Interviewer: The target is the bacterial UPF0235 protein COU90_02235: MKVTVRVKPNAKHPGVVEHDDKSLDVSVHASPHEGEANKELIELLADYFEVSKSSIEIVGGHASRRKVVEISLWQKR

The starting nanobody is: QVQLVESGGGLVQPGGSLRLSCAASGFNFSRGYMTWVRQAPGKGPEWIAVIFIGLGLTRTDSTKGRFTISRDNAKNTLYLQMTSLKPEDTALYYCAKLRVRGSILELQYRGPGTQVTVSS

Every structure and binding outcome discussed here is computed rather than measured.

Numbering each chain sequentially, what does L57V in the nanobody's CDR2 do?

Designer: It is predicted to be severely damaging. L57 has no steady contact with the target, yet the valine variant cannot be placed reliably. The contacts do not explain why.

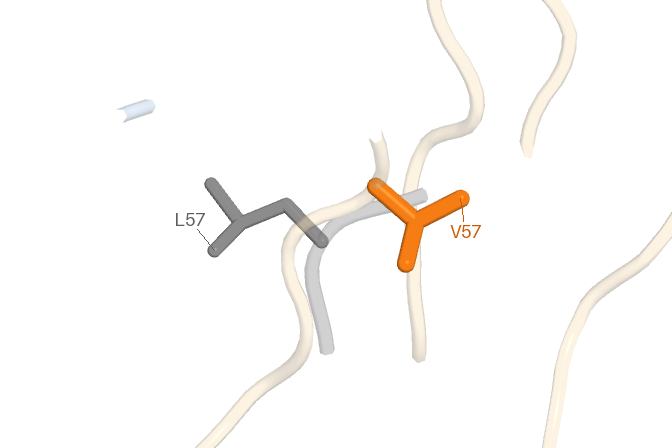
Close-up of L57V, with the old side chain gray and the new one orange; target residues, blue where shown, are too distant to appear. Dashes in these pictures mark polar contacts in a single prediction; a bond that most other predictions lack is treated as absent in the text.

Interviewer: What about its neighbor, G56I?

Designer: That is predicted to improve binding and becomes the reference. I56 only grazes target M1, so the benefit may come from restraining a flexible loop. Binder L57 now rests against M1, and G102 gains a backbone hydrogen bond with target S52, while binder R31, Y33 and L55 lose some packing.

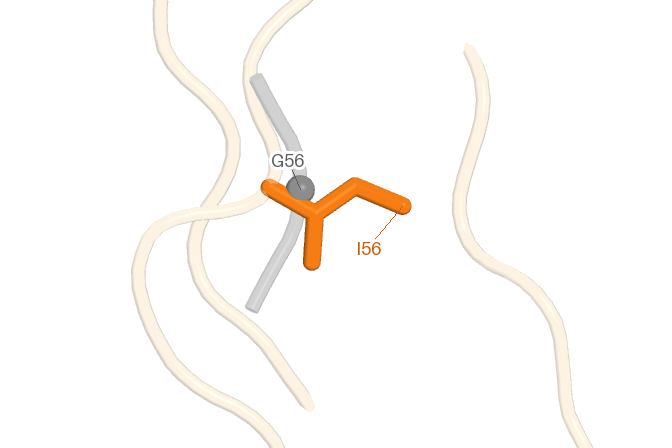
Close-up of G56I, with no target residue near enough to draw.

Interviewer: And L57V with I56 in place?

Designer: Now it outperforms the reference in silico and is kept. Leucine touches target M1 and L73, whereas valine touches only M1 here, and binder R31 and L55 regain packing on target Y48 and M1, respectively. The smaller side chain apparently suits the loop once I56 is present.

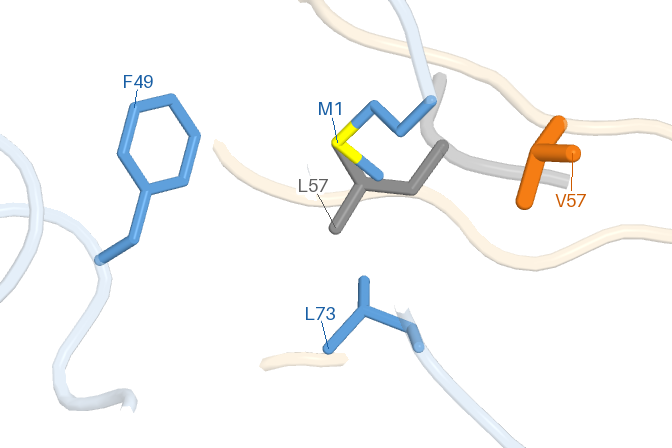
L57V beside target M1, F49 and L73.

Interviewer: How does S103F in CDR3 fare?

Designer: It is predicted to impair binding sharply. S103 pairs its backbone with that of target W74, and with phenylalanine no dependable complex emerges. The ring may crowd that close approach.

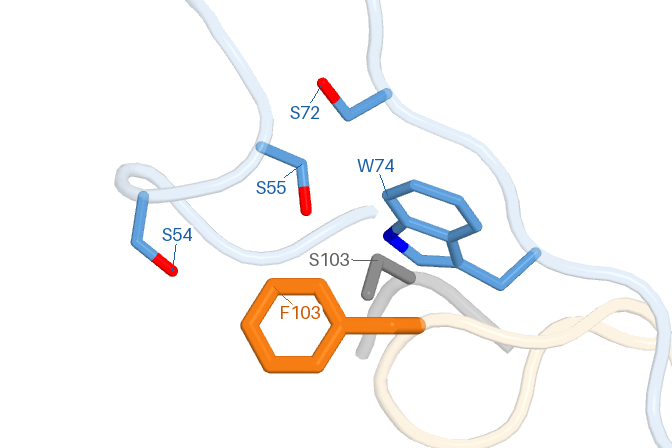
S103F with target S54, S55, S72 and W74.

Interviewer: What happens with G32A/I53G/G102W, one change in each CDR?

Designer: The combination is predicted to be advantageous and becomes the reference. Position 32 makes no steady contact either way. G53 gives up isoleucine's packing on target E18 and Y48, merely brushing E18, and W102 loses the backbone bond to target S52. Binder R31 also loses its salt bridge to target E50.

In exchange, binder Y33, F52 and S103 gain packing on target F49, Y48 and V51, respectively. The loops may settle better overall, but no single change can take the credit.

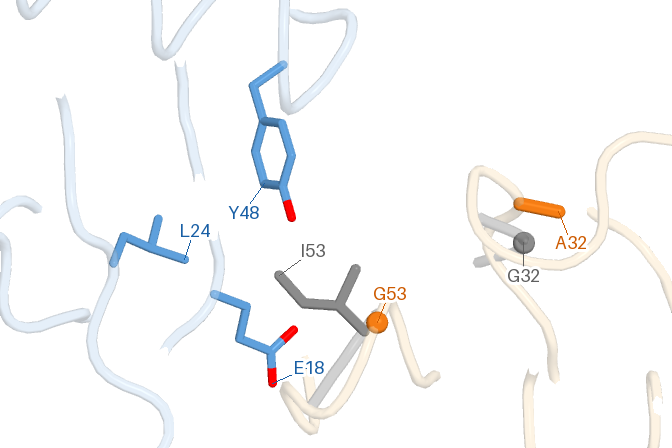
I53G and G32A with target E18, L24 and Y48.

Interviewer: And F52I/G53Y/G54D, all in CDR2?

Designer: This variant underperforms badly in silico, with no convincing bound arrangement. In the reference, F52 lies against target Y48 and F49, while the G54 backbone bonds to target E18. Losing the ring, adding bulk at 53 or placing an acid beside E18 could each contribute.

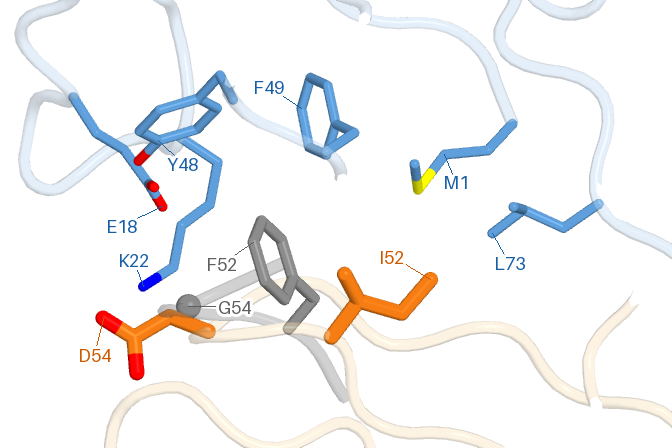
F52I and G54D with target residues including E18, K22, Y48 and F49.

Interviewer: What does Y33F/G54Y/S103E do?

Designer: It is predicted to weaken binding greatly. Without its hydroxyl, residue 33 in CDR1 cannot bond to the target F49 backbone, and it keeps only its packing on target L73. Y54 retains the bond to target E18, but E103 loses serine's hydrogen bond to target S55. New packing, including binder V100 against target V51 and L73, apparently fails to compensate.

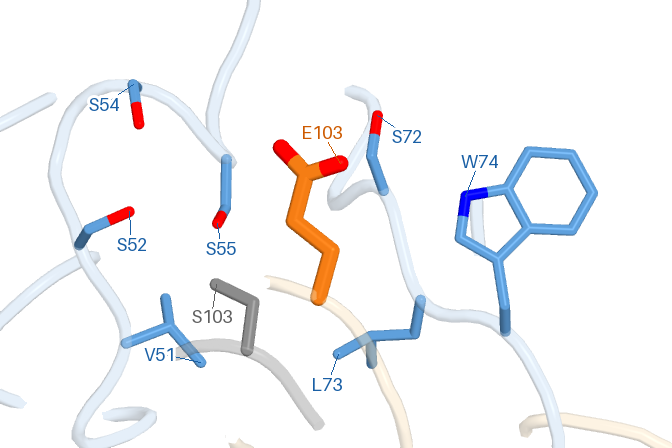
S103E with target residues including V51, S55, S72 and W74.

Interviewer: How about Y33S alone?

Designer: It is predicted to be highly damaging, leaving no reliable placement. Tyrosine packs against target F49 and L73 while bonding to the F49 backbone. Serine keeps a hydroxyl, but probably lacks the reach for either job.

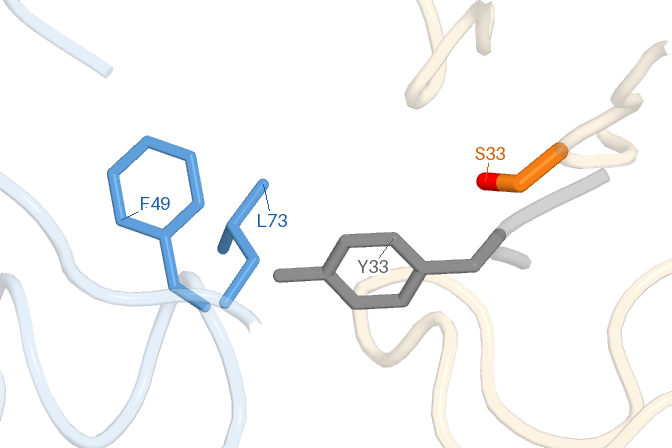
Y33S beside target F49 and L73.

Interviewer: And F52H/G54N/S103D?

Designer: In silico, it underperforms by a wide margin. H52 still meets target Y48 and F49, N54 keeps the backbone bond to target E18, and D103 trades packing on target V51 for hydrogen bonds to target S52. Burying more polar groups may cost more than those bonds repay.

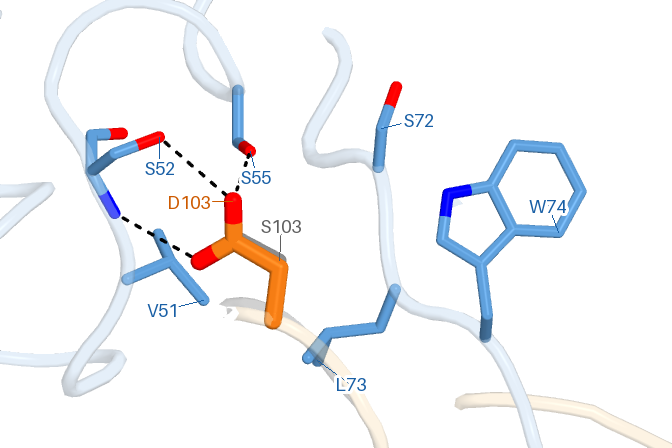
S103D with target residues including V51, S52, S55 and W74.

Interviewer: What comes of the tyrosines in G54Y/S103Y/E106Y?

Designer: Together they are predicted to impair binding severely. The backbone bonds to target E18 and W74 survive, but Y103 loses serine's contacts with target V51 and S55. Y106 still touches target K76, though without the salt bridge. Aromatic packing seems a poor substitute for those interactions, although the changes are not separated here.

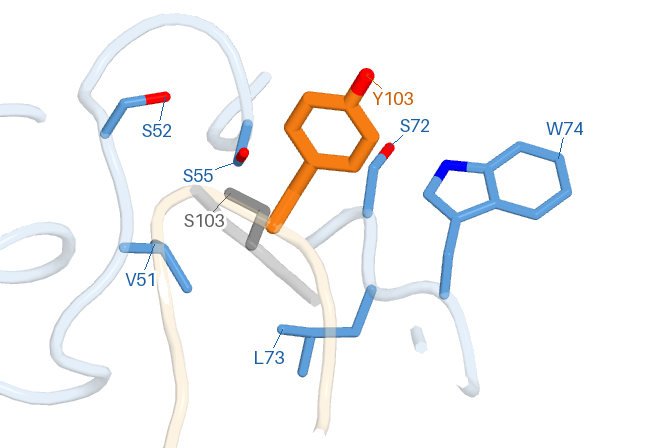
S103Y with target residues including V51, S55 and W74.

Interviewer: What about V100R in CDR3?

Designer: It is predicted to weaken binding substantially. Valine simply rests against target E50. Arginine adds a salt bridge, a hydrogen bond to the E50 backbone and contact with target V51. However, binder Y33 loses its packing on target F49, and S103 on V51, suggesting that the long side chain disturbs more valuable contacts.

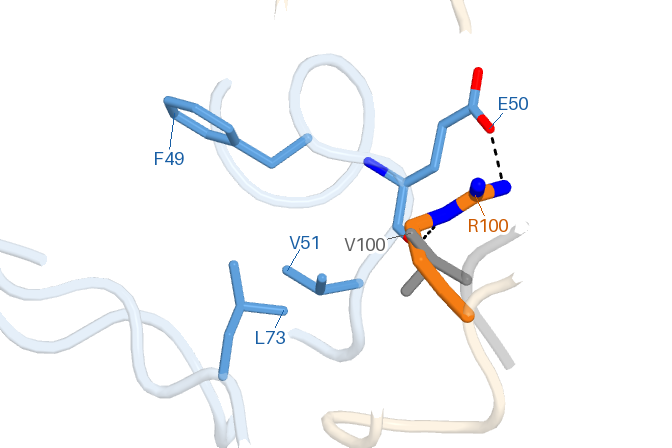
V100R with target F49, E50, V51 and L73.

Interviewer: And V100L/S103D/L105Y?

Designer: That variant underperforms heavily in silico and has no trustworthy bound structure. The original residues contact target E50, V51 and the stretch from L73 to K76. Larger side chains may disrupt this fit, though their individual shares are unclear.

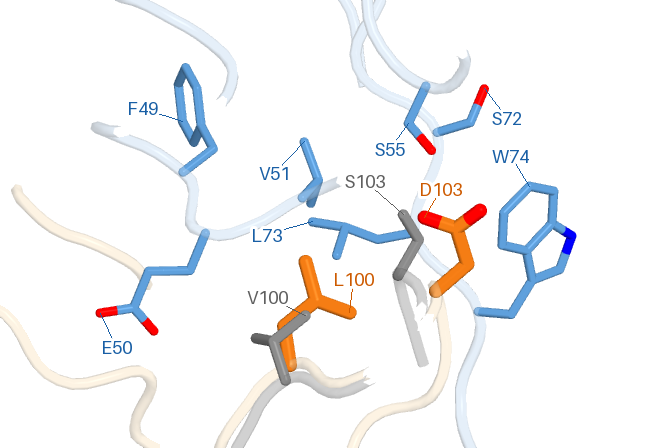
S103D and V100L with target residues including E50, V51, S55 and W74.

Interviewer: What does S103D do by itself?

Designer: It is predicted to impair binding, though less than the combinations containing it. Aspartate keeps the bonds to target S55 and W74 and adds bonds to target S52, but loses contact with V51. A small, neutral residue seems better suited, perhaps because stripping water from a charge is costly.

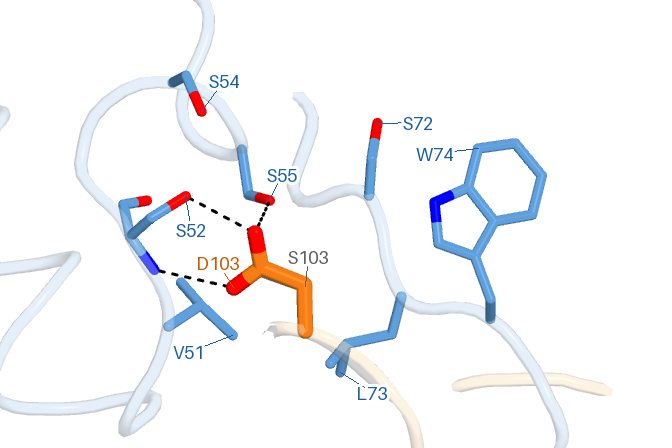
S103D among target residues including V51, S52, S55 and W74.

Interviewer: How does L105W fare?

Designer: It is predicted to be very damaging, and the nanobody's placement becomes uncertain. L105 packs against target L73 while its backbone pairs with target W74 and K76. Tryptophan is probably too bulky to preserve that pairing.

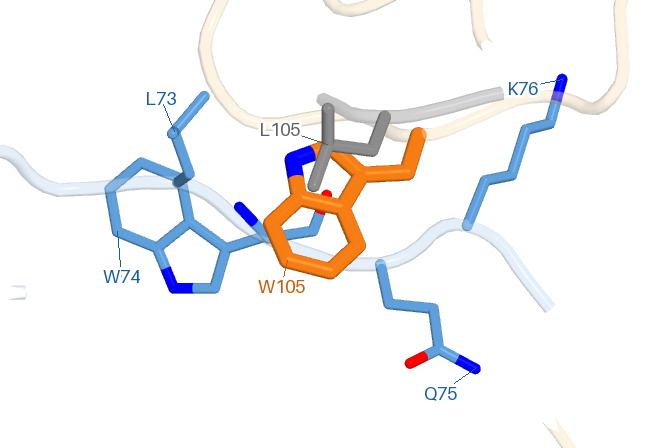
L105W with target L73, W74, Q75 and K76.

Interviewer: And F52H on its own?

Designer: This change is predicted to weaken binding markedly. Histidine still contacts target Y48 and F49 and gains a hydrogen bond to the Y48 backbone, but binder R31 loses its own bond to that backbone. This aromatic patch appears to prefer a nonpolar ring.

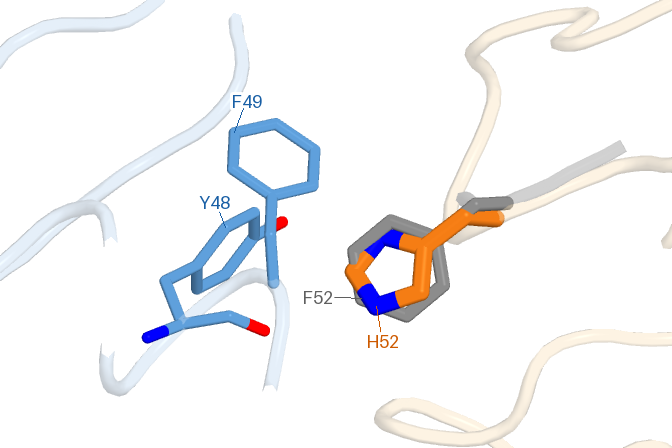
F52H beside target Y48 and F49.

Interviewer: What about I104E in CDR3?

Designer: It strongly underperforms in silico. Isoleucine lies against target K76, whereas glutamate touches target W74 and forms no salt bridge with the lysine. Packing along the lysine's hydrocarbon stem may matter more here than an opposite charge.

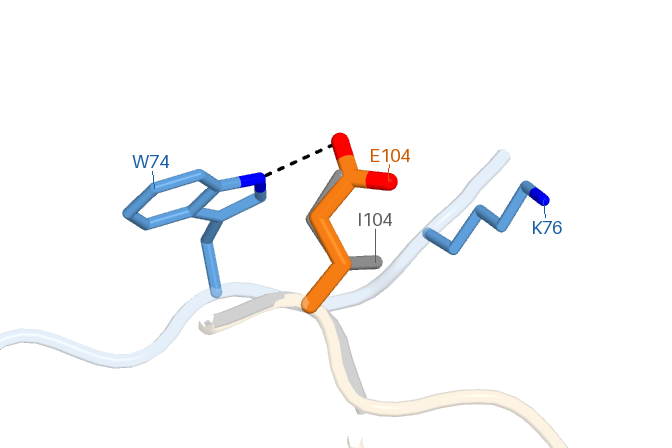
I104E beside target W74 and K76.

Interviewer: Which design is best overall?

Designer: The one carrying G32A/I53G/G56I/L57V/G102W, which far outperforms the start in silico and has a confidently predicted interface.

Its sequence is: QVQLVESGGGLVQPGGSLRLSCAASGFNFSRAYMTWVRQAPGKGPEWIAVIFGGLIVTRTDSTKGRFTISRDNAKNTLYLQMTSLKPEDTALYYCAKLRVRWSILELQYRGPGTQVTVSS

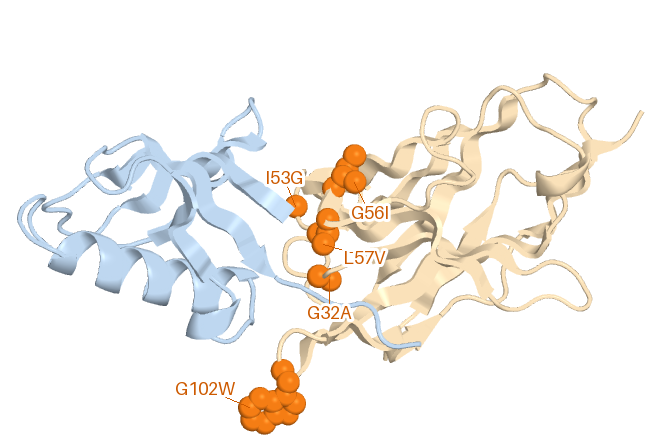
The final complex, with the target pale blue, the binder pale orange and side chains differing from the start as orange spheres.

Interviewer: What does this target want from a binder?

Designer: The predictions favor aromatic and aliphatic packing around target Y48, F49, L73 and M1. On the binder, that means tyrosine at 33 for its ring and hydroxyl, phenylalanine at 52, leucine at 55, and valine at 57 provided I56 accompanies it. Binder R31 and G54 add hydrogen bonds to target Y48 and E18, and framework W47 rests on target Q75.

In CDR3, they favor backbone pairing with target W74 and K76, supported by a small, neutral S103, aliphatic V100, I104 and L105, and an acidic E106 facing K76. They disfavor bulky rings at 103 or 105, charges at 100, 103 or 104, and a polar ring at 52, even where these add hydrogen bonds.